# Questions about a nanobody on a hotdog fold thioesterase

The starting design is a nanobody that rests its three CDR loops and part of its framework against strands and neighbouring loops of the target, a hotdog fold thioesterase from Alphaproteobacteria.

Target sequence: MSRIADGRFPQPPMAGMLGFHLVEVGYGTALFEGVAGPAHLNALGGVHGGFALALVDSACGCAGHSTLAAGEAYTTVETKANLTRPIPTDGTPVQCTGTVVTRGRKLIVVEAKLTLPDGKVAAVGTSTLIVL

Starting nanobody: QVQLVESGGGLVQAGGSLRLSCAASESISSFYAMGWFRQAPGPEREFVATIRWRGGRTYYRNSVKGRFTISRDNAKNTVYLQMNNMKPEDTAVYYCAATNGLTTWAVDAFDYWGQGTQVTVSS

All structures and binding effects here are computed, not measured. Numbering runs sequentially along each chain and follows no antibody scheme.

In the binder's CDR3, Leu102 lies against target residues Glu24, Val25, Thr29 and Ala30, while Trp105 covers Pro93 to Gln95 and Thr115 to Pro117. CDR1 adds the ring of Tyr32, and in CDR2 Arg54 and Arg57 form salt bridges with the target's Glu24 and Glu33. Each variant is made from, and compared with, the best design so far: the incumbent.

## CDR3 and the patch around target Thr115

Q: What happens with G101S and W105F, both in CDR3?

A: The pair is predicted to be strongly deleterious. Binder Gly101 has no steady contact, but Trp105 hydrogen-bonds to target Thr115 and the backbone of Leu116. Phenylalanine is smaller and lacks the indole NH, which may matter, although the variant cannot be placed reliably enough to tell.

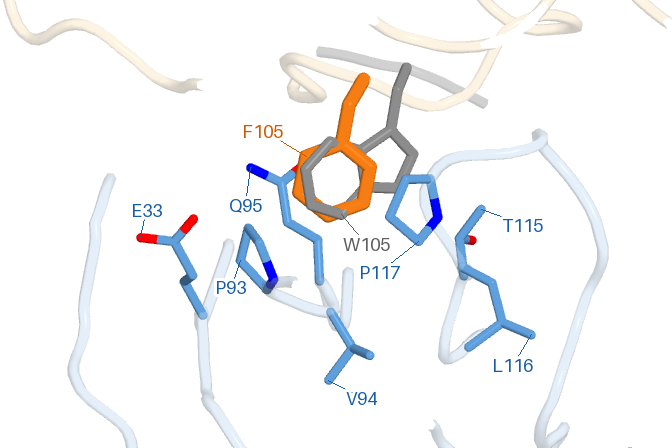
W105F near target Gln95, Thr115 and Pro117, with the old side chain gray, the new one orange and target residues blue. In every panel, a dashed line is a polar contact in that particular model; the description keeps to bonds found in a majority of the models.

Q: And if W105F comes with A106L next door?

A: The modelled interaction gets much weaker. Binder Ala106 only grazes target Thr115. Leucine offers more hydrophobic reach, but no dependable binding geometry emerges to show where it goes.

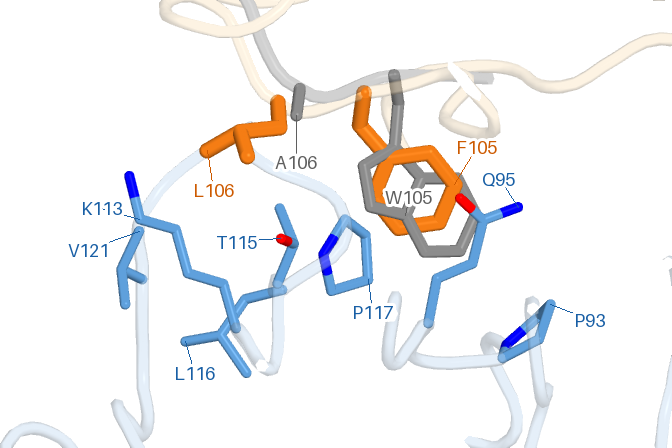
W105F and A106L beside target Thr115, Pro117 and Val121.

Q: How does W105F fare with D108E, further along CDR3?

A: It is predicted to be very damaging. Binder Asp108 has no lasting contact, and glutamate keeps its charge while adding length. With the complex uncertain, the effects of the two mutations cannot be separated.

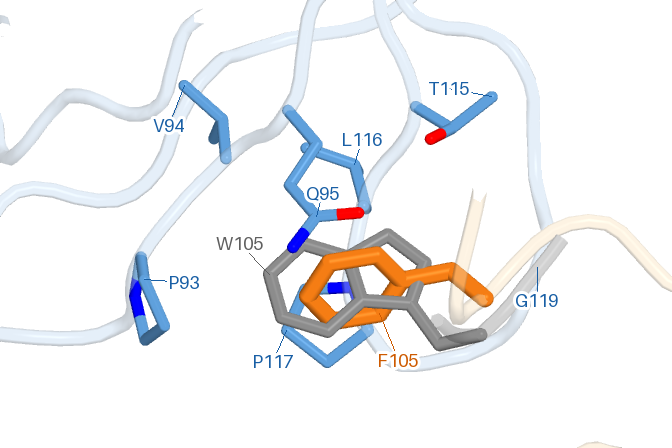
W105F with target Pro93, Pro117 and Gly119.

## Aromatic rings and the strand surface

Q: What about Y32F in CDR1 together with W105F?

A: This is predicted to be deleterious. Binder Tyr32 leans on target Glu24 and Leu31. Both mutations keep an aromatic ring and remove a hydrogen-bonding group, but neither new ring can be located with confidence.

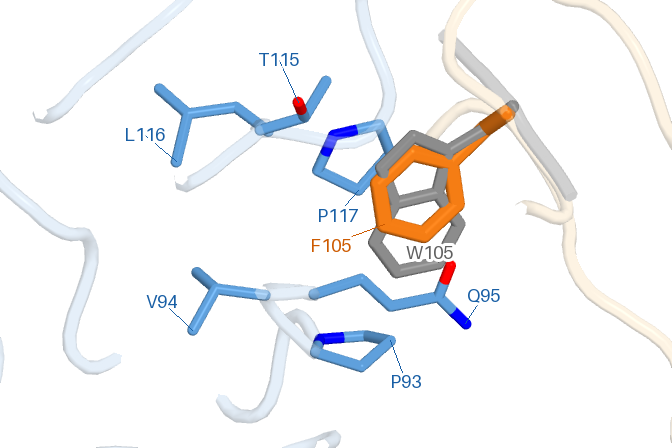
W105F against target Pro93 to Gln95 and Thr115 to Pro117.

Q: What do A106L and F110Y do in CDR3?

A: They weaken the modelled interaction. Binder Ala106 just reaches target Thr115 and Phe110 has no steady partner. The old contacts therefore explain little, and the new ones are unresolved.

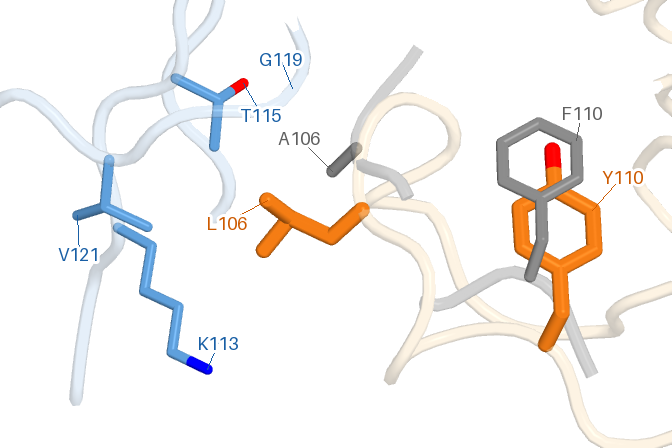
A106L and F110Y with target Lys113, Thr115 and Val121.

Q: How does CDR3 respond to L102I and T104S?

A: The pair is predicted to be damaging, and its placement is uncertain. Besides packing, binder Leu102 makes a backbone hydrogen bond to target Thr97, and Thr104 bonds to target Gln95 through backbone and side chain. Isoleucine adds a branch beside the backbone and serine removes one, which could reshape the loop.

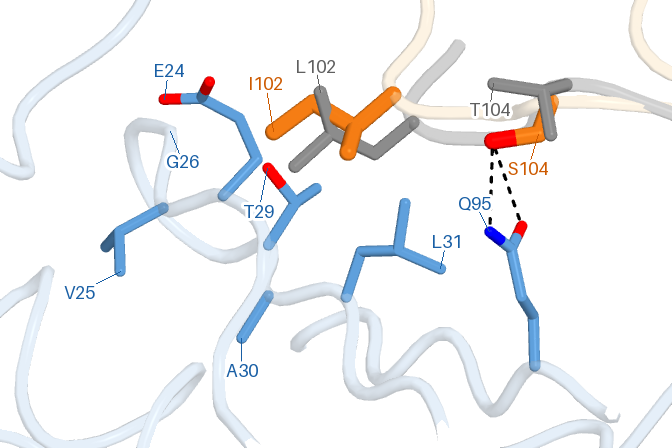
L102I and T104S near target Glu24, Thr29 and Gln95.

Q: Suppose Y32F is combined with F110Y?

A: This is predicted to be beneficial, and both mutations enter the incumbent. Binder Phe32 keeps the packing against target Glu24 and Leu31, suggesting that the hydroxyl is dispensable. Tyr110 still has no steady contact, while binder Arg52 now meets target Val23. Each mutation has already appeared in a losing pair, and neither can take the credit alone.

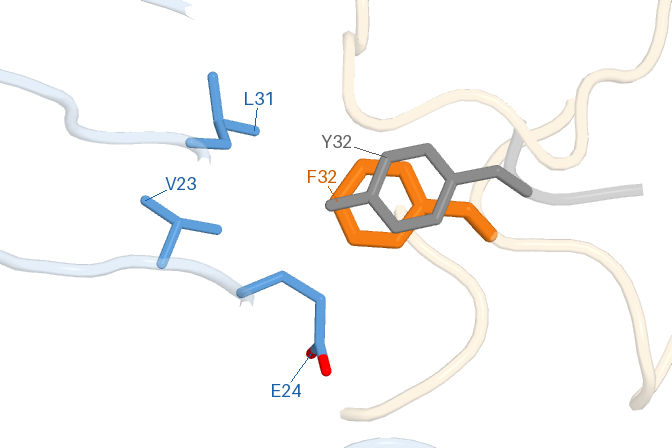
Y32F beside target Val23, Glu24 and Leu31.

## The three loops around target Glu24 and Glu33

Q: What follows from R54G and R57T in CDR2, plus T103S and T104V in CDR3?

A: The modelled interaction becomes far weaker, with no trustworthy pose. In the incumbent, Arg54 touches target Ser2, Arg57 pairs with target Glu33, Thr103 skims the strands, and Thr104 bonds to target Gln95. Removing two positive charges near acidic residues, along with the Thr104 hydroxyl, plausibly contributes.

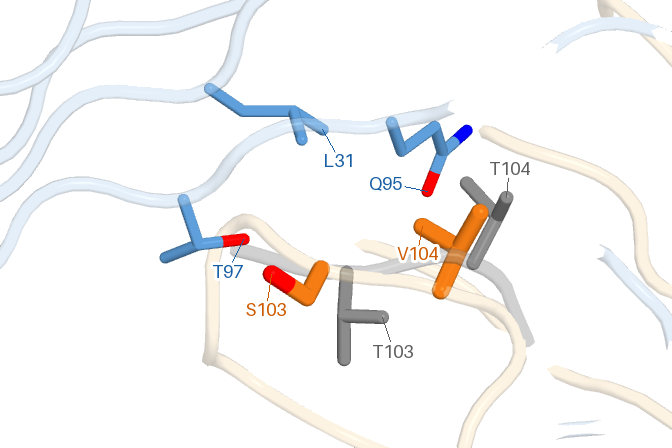
T103S and T104V, laid onto the earlier design's pose, near target Leu31, Gln95 and Thr97.

Q: What if G55D in CDR2 accompanies W105F?

A: The combination is predicted to be highly deleterious. Binder Gly55 makes no steady contact, whereas Trp105 still bonds to target Thr115 and Leu116. Giving up the indole without compensation may be the cost, though the new arrangement is unclear.

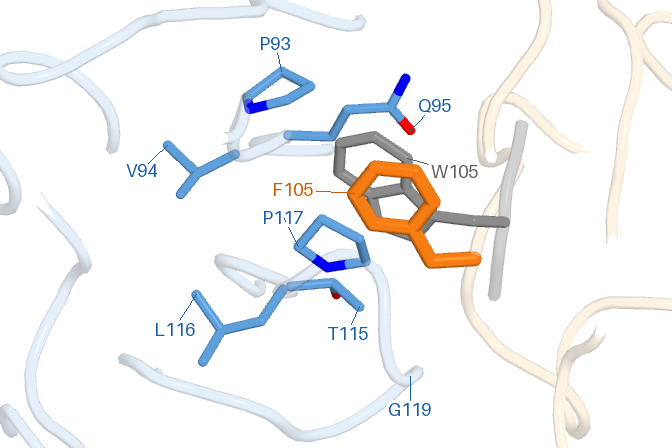
W105F near target Gln95, Leu116 and Gly119.

Q: Where do F32M and L102E lead?

A: To a much weaker modelled interaction and an unsettled complex. Binder Phe32 and Leu102 both lie against target Glu24. Methionine gives up the flat ring, and glutamate would put a negative charge beside an acidic residue, so poorer packing and repulsion are reasonable suspects.

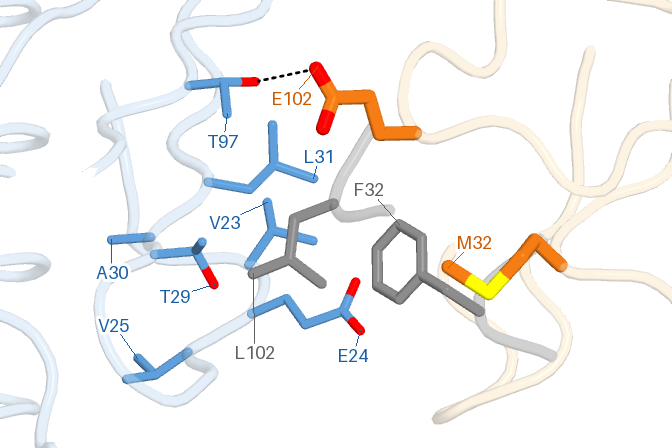
L102E and F32M around target Glu24, Thr29 and Leu31.

Q: How about R52K, R57V and Y59Q in CDR2, with L102F?

A: The set is predicted to be severely damaging. Binder Arg52 rests on target Val23, Arg57 and Tyr59 both engage target Glu33, and Leu102 fits against target Thr29 and Ala30. Altered polar groups or the bulkier ring at 102 might be responsible, but there is no reliable structure to decide between them.

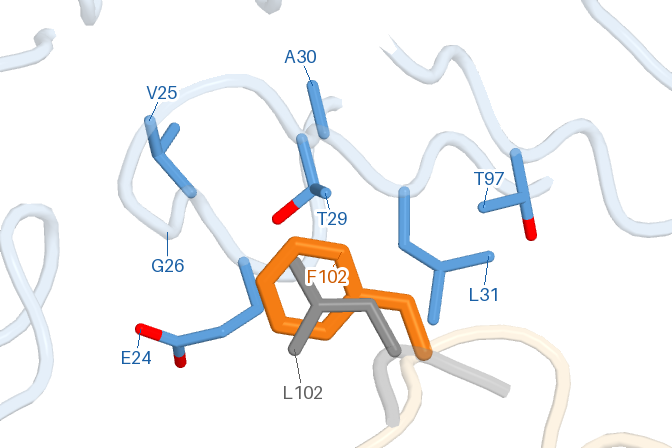
L102F, laid onto the earlier design's pose, by target Glu24, Thr29 and Ala30.

## The surface between target Pro93 and Pro117

Q: What comes of reverting with F32Y while adding T103S, T104S and W105F?

A: The modelled interaction weakens sharply. The binder regains a hydroxyl near target Glu24 and Leu31, and three side chains that touch target Gln95 all shrink. The loop may lose support, though its new position is undetermined.

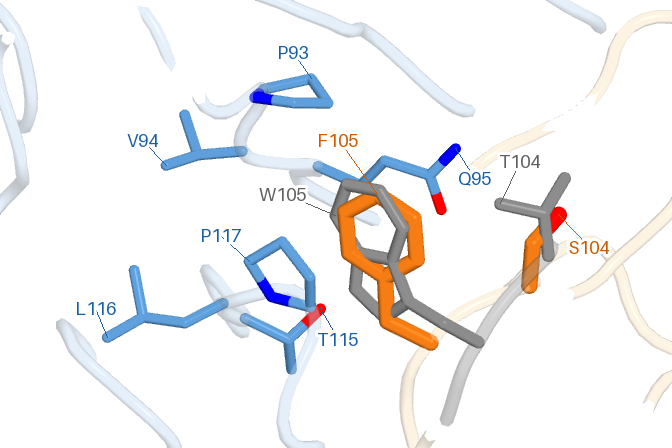
W105F and T104S with target Pro93, Gln95 and Thr115.

Q: And Y59N with W105M?

A: These are predicted to be strongly deleterious, leaving no clear pose. Asparagine may be too short to reproduce the hydrogen bond from binder Tyr59 to target Glu33. Flexible methionine also lacks the aromatic face that Trp105 presents to the target.

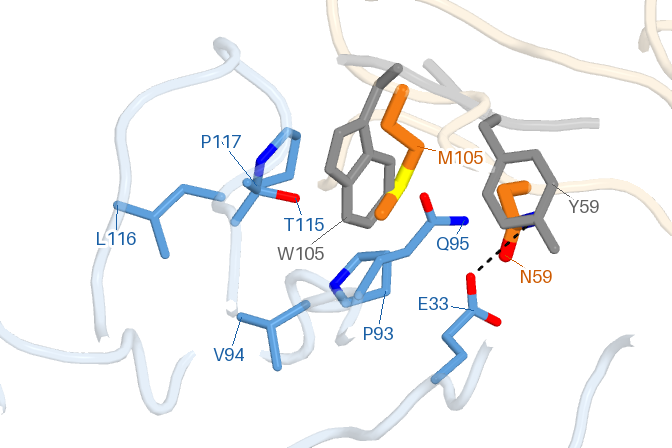
W105M and Y59N near target Glu33, Pro93 and Pro117.

Q: What results from M34V in CDR1 with T103A, W105F and A106L?

A: The set is predicted to be highly advantageous, and all four mutations join the incumbent. Binder Phe105 sits against target Gln95, Thr115, Leu116 and Pro117 without tryptophan's hydrogen bonds, and Leu106 adds packing on target Thr115 and Val121. Ala103 only brushes target Thr97, and position 34 still has no steady contact.

Elsewhere, binder Tyr59 gains contact with target Pro93, and Arg61 bonds to the backbone of target Asp118. Binder Leu102 leaves target Val25, and both it and Thr104 lose their backbone hydrogen bonds. The loop seems to resettle, trading polar bonds for hydrophobic contact. Since W105F with A106L fares badly on the starting design, the gain appears to depend on M34V, T103A, the inherited Y32F and F110Y, or some mixture of them.

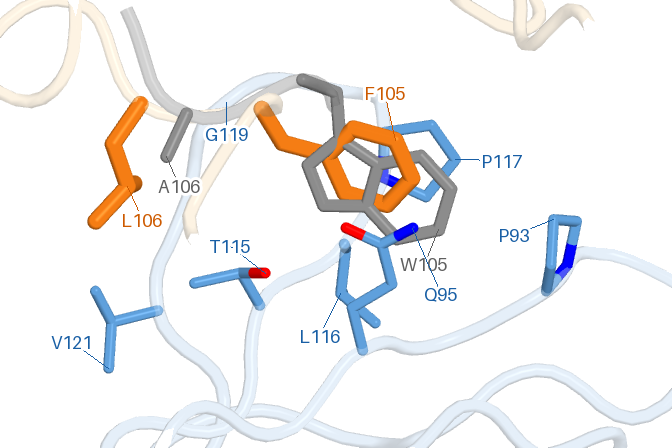
W105F and A106L against target Gln95, Thr115, Pro117 and Val121.

## Charges near the target's glutamates

Q: What is the effect of F32Q and L102D?

A: The modelled interaction is far weaker, and the binder has no convincing placement. Its Phe32 and Leu102 both cover target Glu24 and Leu31 in the incumbent. Polar replacements are costly to bury, and aspartate may repel Glu24, as suspected for glutamate.

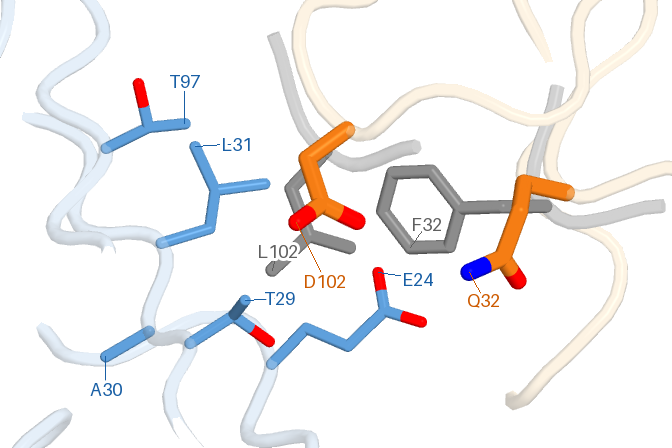
L102D and F32Q beside target Glu24, Ala30 and Leu31.

Q: What do G55D and R57K bring to CDR2?

A: The modelled interaction gets stronger, and this variant becomes the incumbent. Neither position has a steady contact before or after, as binder Arg57 has already lost its salt bridge. Binder Arg54 gains a hydrogen bond to the backbone of target Val23, so the benefit may come indirectly through loop shape.

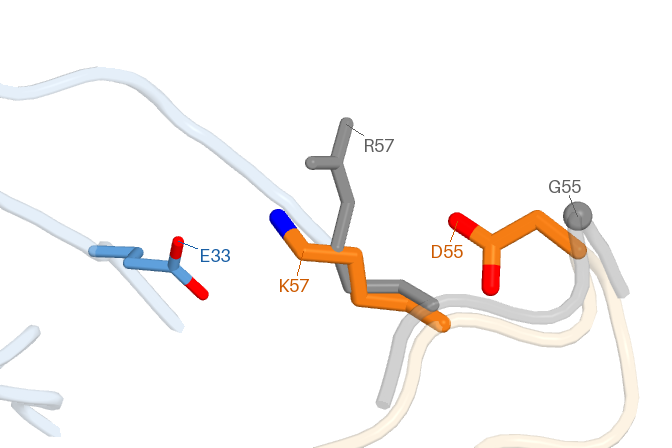
R57K and G55D with target Glu33.

## The interface as a whole

The best design carries Y32F, M34V, G55D, R57K, T103A, W105F, A106L and F110Y. Its interface is modelled with confidence, and its predicted interaction is far stronger than that of the starting design.

Final nanobody: QVQLVESGGGLVQAGGSLRLSCAASESISSFFAVGWFRQAPGPEREFVATIRWRDGKTYYRNSVKGRFTISRDNAKNTVYLQMNNMKPEDTAVYYCAATNGLATFLVDAYDYWGQGTQVTVSS

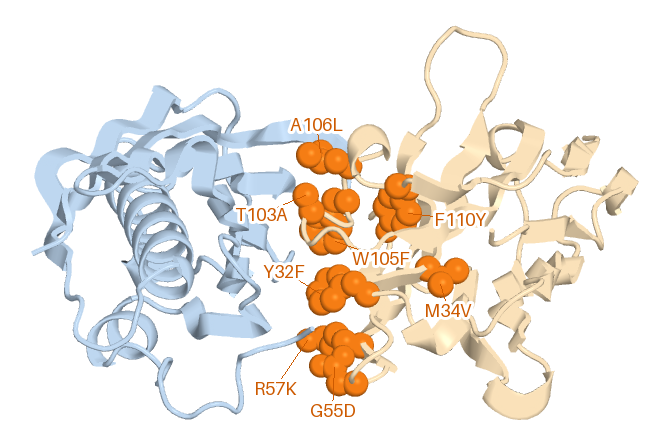
The whole final complex, with the target pale blue, the binder pale orange and side chains that differ from the start as orange spheres.

The predictions favor two hydrophobic anchors. One places an aromatic ring at binder position 32 and leucine at 102 over target Glu24 and Leu31, with the leucine extending to Thr29 and Ala30. The other places an aromatic ring at 105 on target Gln95 and Thr115 to Pro117, with leucine at 106 reaching Val121. Phenylalanine at 105 is favored only in the combination that includes Val34, Ala103 and Leu106; every other variant that replaces the tryptophan loses ground.

Around these anchors, the predictions favor polar partners: binder Arg54 for target Glu24 and the Val23 backbone, Tyr59 for Glu33, Arg61 for the Asp118 backbone, and Asn62 for Thr92. Framework Phe47 adds packing against target Pro117.

They disfavor variants that pair an acidic residue at 102 with loss of the ring at 32, and those that replace Tyr59 or Thr104. Because every variant carries several mutations, these cautions apply to combinations, and a side chain is best judged together with its neighbours.